The starting design was a nanobody modelled against a lipid/polyisoprenoid-binding YceI-like domain-containing protein from Helicobacter. All structures and binding effects described here were computed, not measured.

Target: MKKFLSISALVALLSCPLLAQPYVLDPNNSQVNFEISHLKLTKVDGKFDKFSANIDYDTTTKVLNSLEGSVEIASVDTANAKRDEHLNAADIFDSKKYPNMTFKMTKFEAGKIYGDLTIKNTTKPIVLQSTETLNGATLQIQASATIKRSDFGVVWESNLKNSLVGDEVKILLTLTANPQ

Starting nanobody: QVQLVESGGGPVEAGGSLRLSCAASGRIPSNYPFAWFRQAPGKEREFLSVLSLSTGRSSIADSVKGRFTMSRDPAKITVYLQMNGLKPEDTAVYYCAAIRTEDGDFEYFLRLTFDWGQGTQVTVSS

In silico complex, binder last:
Amino acid sequence: MKKFLSISALVALLSCPLLAQPYVLDPNNSQVNFEISHLKLTKVDGKFDKFSANIDYDTTTKVLNSLEGSVEIASVDTANAKRDEHLNAADIFDSKKYPNMTFKMTKFEAGKIYGDLTIKNTTKPIVLQSTETLNGATLQIQASATIKRSDFGVVWESNLKNSLVGDEVKILLTLTANPQ
Amino acid sequence: QVQLVESGGGPVEAGGSLRLSCAASGRIPSNYPFAWFRQAPGKEREFLSVLSLSTGRSSIADSVKGRFTMSRDPAKITVYLQMNGLKPEDTAVYYCAAIRTEDGDFEYFLRLTFDWGQGTQVTVSS
């Protein structure tokens, strides 16, 4: 009795499931940076020293399958200890109540990472402009966006003080990761 | 304590110009920024401009960019607001402010204190 190779069997042979390829973040070669205007006269550069990410990247299709990040607010470093202390205070980030900010990717296109950014109790969709590069087995993701701090309730109670600190925050990410 | 005295306000016809002055006295650290604000009747106080007294660098609010300029006299603790092309909607009390931190750390900007002048009235007629 001859077995028929069906069209469905041929389609199954041509269909490859997406392979999960988890990557482990190398925090020593990764950075979470930001820049904001100070008094509308100068710029303040800052970073967060403690963060994590779950990354799944398909090296064959060059598709980012998932990106979930968490940043510890208490690790903020603007090179000024009094400023860093105030950023953590209840009137700004309130880091005792909201110890982390998070990002969860919702969609990937070449050059763009779409996702939900959560700061304090507010979640907003954002778009990161991105580049994904392989150096041997090592993945590097460079990503950037401009956000408005006021959209996330990162504001002072005084409108006068808010007028002196830029609303736009430039974000620059460098994520270096290796295969699990 | 910083004391600020504004002058140069008054009535002006639409399209006209005024130059406001703010003379500062008392112990003033050279790195204090100075700013101009205005308050129209029934409105909140609005930022117009800020200037570093030590460098002379300034920034102007978008709402008045191209019409207003802020400057300083480096020989005196005096700042100016040059207002050109005045419109009836520019009618307000104009305030000078010195900007400082609460703890005397002049690089700690997030807990700012304003030392205000008394204000000077600008009235623009059509």

Numbering is sequential along each chain, not antibody-specific. The nanobody's CDR3 lay against the target's helical residues Lys82, Arg83 and His86 and reached its strand residue His38. Framework Phe37, Arg45 and Trp116, with CDR3 Phe114, gathered around target Leu160, while CDR2 met target Lys40 and Leu41. Each round mutated the incumbent, the best nanobody so far.

## Round 1

Ser52Asp + Tyr108Phe + Leu110Ile had a neutral predicted effect and was not kept. In CDR3, Phe108 traded target Lys82 for Ile36, His38 and Val165, while Ile110 lost target Leu87 and Trp156. These changes may have cancelled out. CDR2 position 52 remained peripheral.

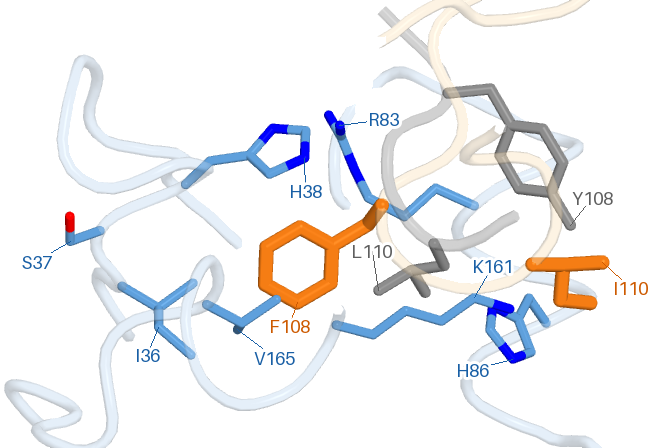
Tyr108Phe + Leu110Ile near target His38, Arg83 and His86, with the old binder laid onto the new pose, old side chains gray, new ones orange and target residues blue. Only one of the repeated predictions is pictured each time, with dashes for its possible hydrogen bonds; only those that persist from model to model count as bonds in the text.

## Round 2

Ser58Arg left the modelled interface essentially unchanged, and the incumbent stayed. Serine and arginine alike only grazed target Leu41, so the added charge in CDR2 apparently found no partner.

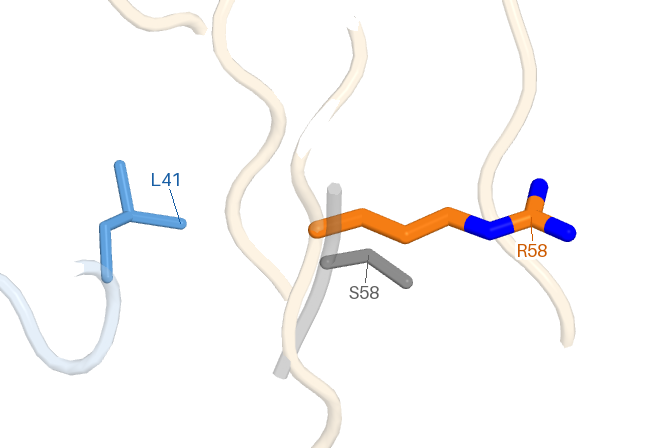
Ser58Arg beside target Leu41.

## Round 3

For Ile99Thr + Tyr108Ser + Phe109Asp, the predicted effect was neutral, so the incumbent remained. Within CDR3, Thr99 still met target Leu164, but Ser108 made little contact. Asp109 exchanged packing against target His38, Arg83 and Val165 for a hydrogen bond to His86, which perhaps offset the losses.

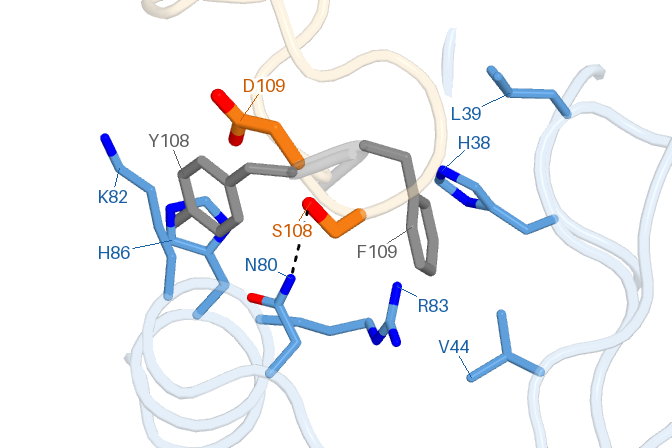
Tyr108Ser + Phe109Asp near target His38, Arg83 and His86.

## Round 4

Tyr108Asn improved the modelled interface and became the incumbent. Asparagine kept contact with target Lys82 but released Arg83, which formed a salt bridge with binder Glu107. Removing the bulky ring may have let those charges pair.

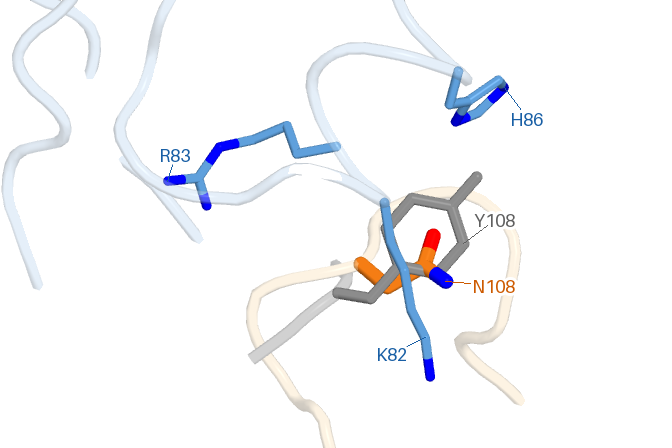
Tyr108Asn beside target Lys82, Arg83 and His86.

## Round 5

With Phe114Ile, the modelled interface deteriorated, and the mutation was dropped. Phenylalanine had rested against target Leu160 and Leu164, whereas isoleucine hardly reached either. Hydrophobicity alone was apparently insufficient without the ring's reach and shape.

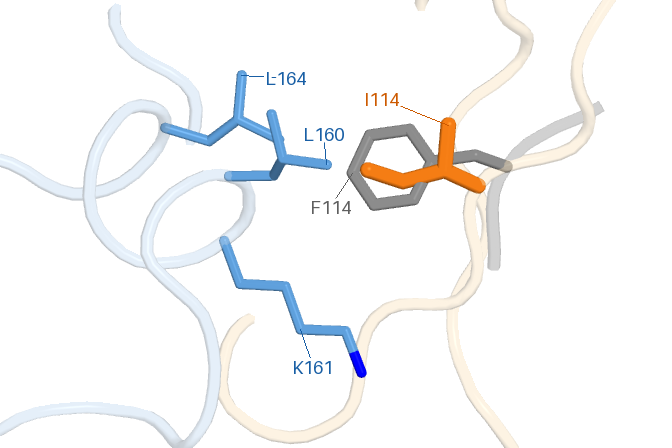
Phe114Ile facing target Leu160, Lys161 and Leu164.

## Round 6

The predicted effect of Val50Ile + Ser59Ile + Phe114Trp was strongly negative, and the incumbent stood. No reliable placement emerged, so new contacts could not be read. Ile59 removed a CDR2 hydroxyl where serine had hydrogen-bonded to the backbone of target Lys40, and the other mutations enlarged residues already touching the target. Any could have contributed.

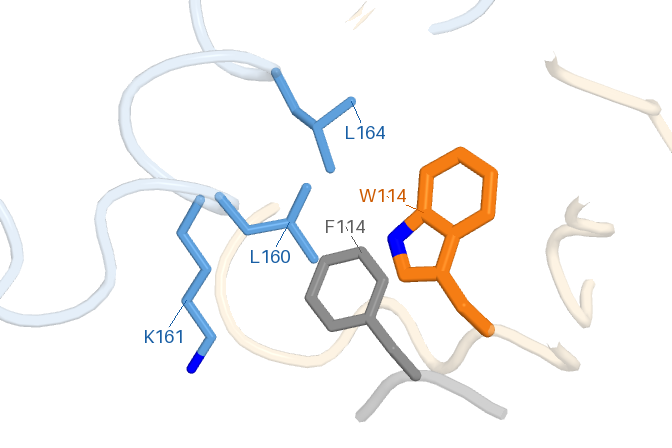
Phe114Trp with target Leu160, Lys161 and Leu164.

## Round 7

Asp105Trp + Phe109His + Leu110Gln made the modelled interface deteriorate sharply and was discarded. The complex could not be modelled with confidence, leaving the cause uncertain. Polar groups had replaced hydrophobic CDR3 residues, with Phe109 formerly against target His38, Arg83, Trp156 and Val165, and Leu110 against His86. Position 105 had also gained considerable bulk.

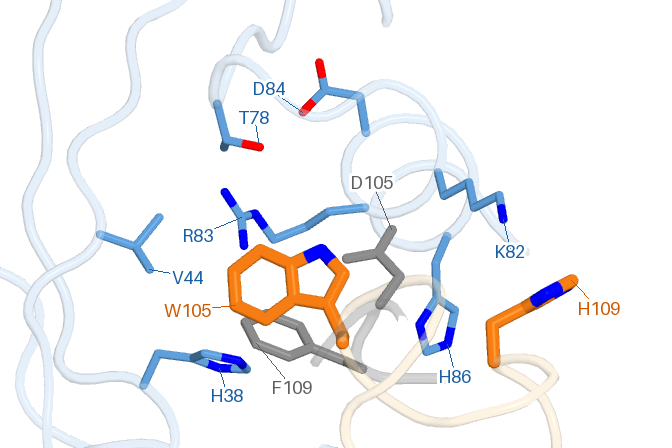
Phe109His + Asp105Trp near target His38, Lys82 and Arg83, with the variant laid onto the earlier design's pose.

## Round 8

Phe106Gln + Phe109Leu + Phe114Leu had a negative predicted effect and was set aside. Gln106 preserved the backbone hydrogen bond to target His38. However, Leu109 retained only target His38, Leu114 lost target Leu160, and binder Glu107 lost its salt bridge. The smaller leucines probably covered the surface less fully.

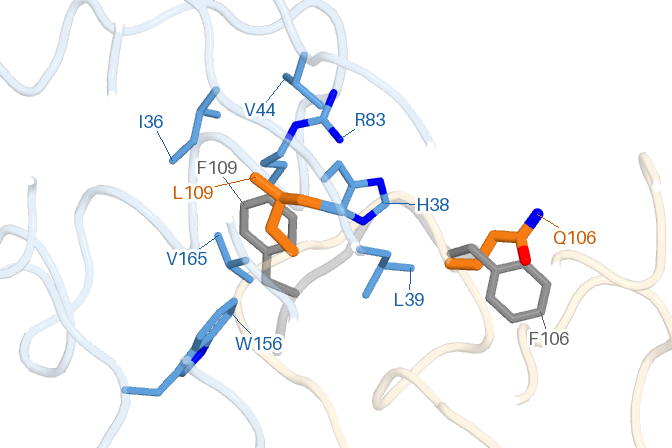
Phe109Leu + Phe106Gln near target His38, Trp156 and Val165.

## Round 9

After Asp105Thr + Glu107Trp + Asn108Asp, the modelled interface deteriorated, leaving the incumbent in place. Trp107 gave up both the salt bridge and the backbone hydrogen bond to target Arg83, turning to His38, Leu41 and Thr42. Asp108 made only glancing contacts and Thr105 no lasting ones, suggesting a loosened hold on the helix.

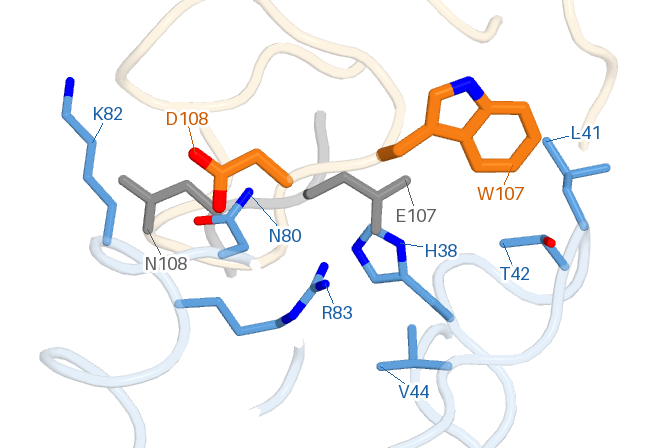
Glu107Trp + Asn108Asp near target His38, Leu41 and Arg83.

## Round 10

Val50Gly + Phe106Trp + Leu112Phe was not retained, as its predicted effect was negative. Gly50 largely lost target Leu41, and Trp106 met target Leu39 and Thr42 without the backbone hydrogen bond to His38. Phe112 moved from target Leu39 to Leu164 and Lys161, gaining a backbone hydrogen bond to the latter, but this apparently did not compensate.

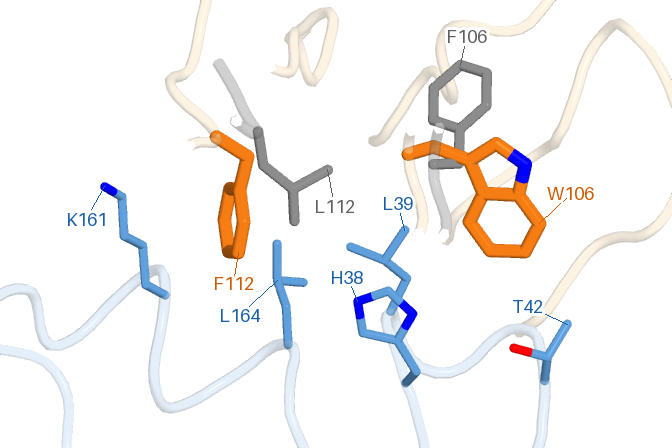
Leu112Phe + Phe106Trp near target Leu39, Thr42, Lys161 and Leu164.

## Round 11

The modelled interface deteriorated with Ser58Leu + Asp105His + Phe106Tyr, so the incumbent stayed. Leu58 remained marginal, His105 found no steady partner, and Tyr106 lost the backbone hydrogen bond to target His38. Binder Asp103 and Glu107 lost salt bridges while Glu102 gained one to target Lys82, suggesting an unhelpful rearrangement of CDR3.

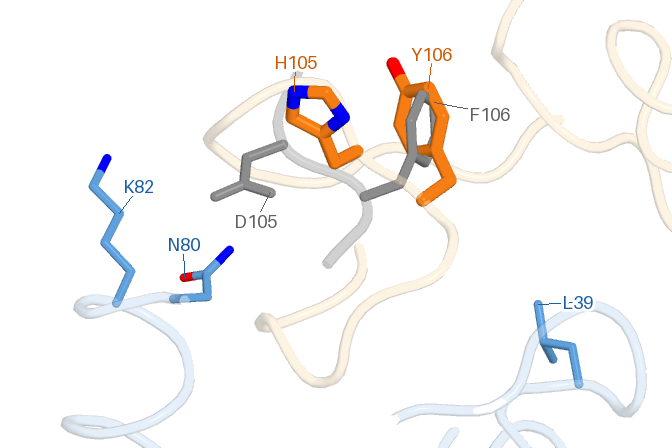
Phe106Tyr + Asp105His near target Leu39, Asn80 and Lys82.

## Round 12

Glu107Gly + Asn108Asp + Phe109Met had a positive predicted effect and became the incumbent. Gly107 surrendered the salt bridge but kept the backbone hydrogen bond to target Arg83. Asp108 lay against target Lys82 and Arg83 and hydrogen-bonded to His86, a plausible setting for an acid.

Met109 left target Arg83, retained His38, Trp156 and Val165, and added Leu39, Leu164 and Lys161, the last with a backbone hydrogen bond. Its flexible chain may have followed this surface better than a ring. No mutation could be credited alone, and Asp108 had also appeared in round 9, so its value may depend on its neighbours.

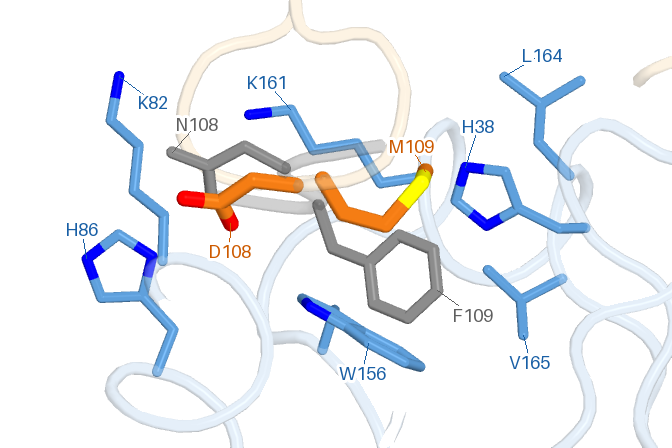
Phe109Met + Asn108Asp among target His38, Lys82, His86, Trp156 and Leu164.

## Round 13

Pro33Trp + Asp103Lys + Phe114Tyr had a strongly negative predicted effect and was rejected. No dependable binding arrangement was found. Lys103 reversed the charge of a CDR3 residue paired with target Lys82, Tyr114 added a hydroxyl near the target's leucines, and Trp33 enlarged CDR1. Repulsion, burial of a polar group or crowding were all possible causes.

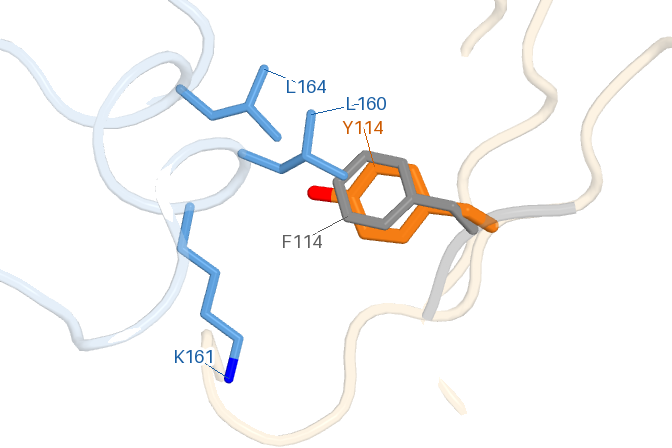
Phe114Tyr with target Leu160, Lys161 and Leu164.

## Round 14

With Gly107Pro, the modelled interface deteriorated markedly, and glycine was retained. Proline touched target His38 but lost the backbone hydrogen bond to Arg83. Binder Asp105 and Phe106 also lost their hydrogen bonds to target Asn80 and His38, respectively. Proline restricts the backbone and lacks an amide hydrogen, and either property could have disrupted this stretch.

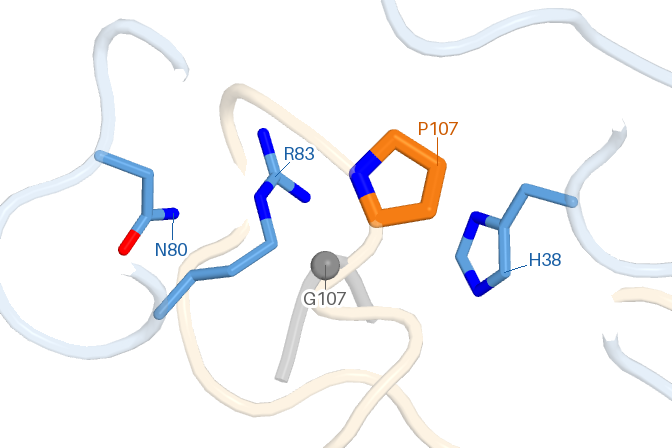
Gly107Pro near target His38, Asn80 and Arg83.

## Round 15

The predicted effect of Phe114Trp alone was negative, and it was not adopted. Tryptophan kept target Leu164 but lost Leu160. The nanobody shifted, and its framework Phe47 left target Lys40 and Leu164 for Leu39. Together with round 5, this suggested a site fitted to phenylalanine, with neither a smaller nor a larger residue matching it.

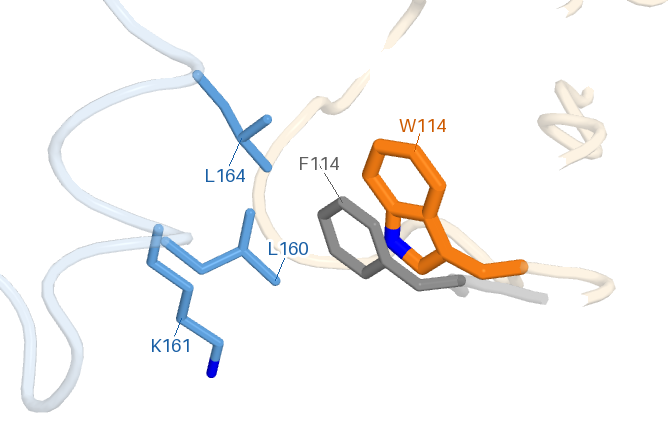
Phe114Trp beside target Leu160, Lys161 and Leu164.

## Round 16

Gly107Ser + Arg111Gln + Leu112Ile improved the modelled interface and became the incumbent. Ser107 kept the backbone hydrogen bond to target Arg83 and added packing and a hydrogen bond with Asn80. Gln111 had no steady partner but removed a positive charge near target Lys82. Ile112 preserved leucine's backbone hydrogen bond to target Lys161. The new bond and reduced repulsion may both have helped, but were not tested separately.

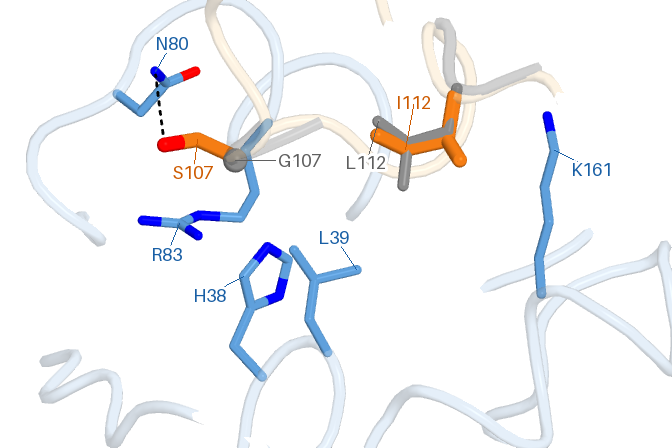
Gly107Ser + Leu112Ile near target Asn80, Arg83 and Lys161.

## What the predictions favor

The round 16 design was the best overall, carrying Glu107Ser + Tyr108Asp + Phe109Met + Arg111Gln + Leu112Ile relative to the start. Its predicted improvement was large, though confidence in its interface was moderate.

Final nanobody: QVQLVESGGGPVEAGGSLRLSCAASGRIPSNYPFAWFRQAPGKEREFLSVLSLSTGRSSIADSVKGRFTMSRDPAKITVYLQMNGLKPEDTAVYYCAAIRTEDGDFSDMLQITFDWGQGTQVTVSS

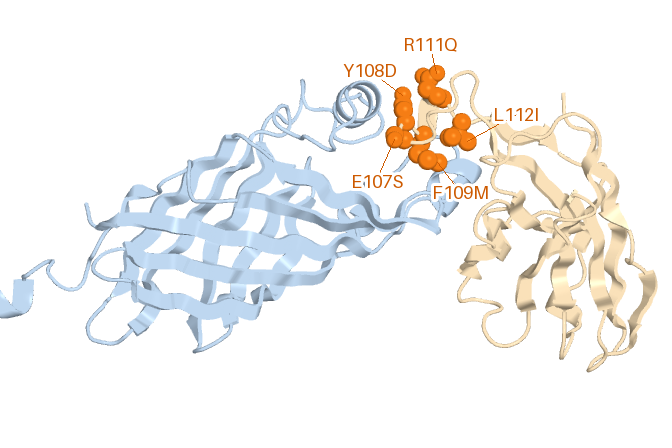
The final complex, with the target pale blue, the binder pale orange and side chains that differ from the start as orange spheres.

Against the target's hydrophobic surface, the predictions favored Phe114 at Leu160 and Leu164, flanked by the unchanged framework residues, and a flexible Met109 reaching His38, Leu39, Trp156 and Val165. Near target Asn80, Lys82, Arg83 and His86, they favored small polar or acidic residues, namely Asp103, Asp105, Ser107 and Asp108, with a neutral residue at 111. Many of these preferences came from combined mutations and remained tentative.

The best model also kept backbone hydrogen bonds from binder positions 106 and 107 to target His38 and Arg83, and from 109, 110 and 112 to Lys161, while binder Val50 and Ser59 held the target's Lys40–Leu41 segment. The clearest changes to avoid were proline at 107 and replacement of Phe114 and, less certainly, bulk at 107 or positive charge facing target Lys82.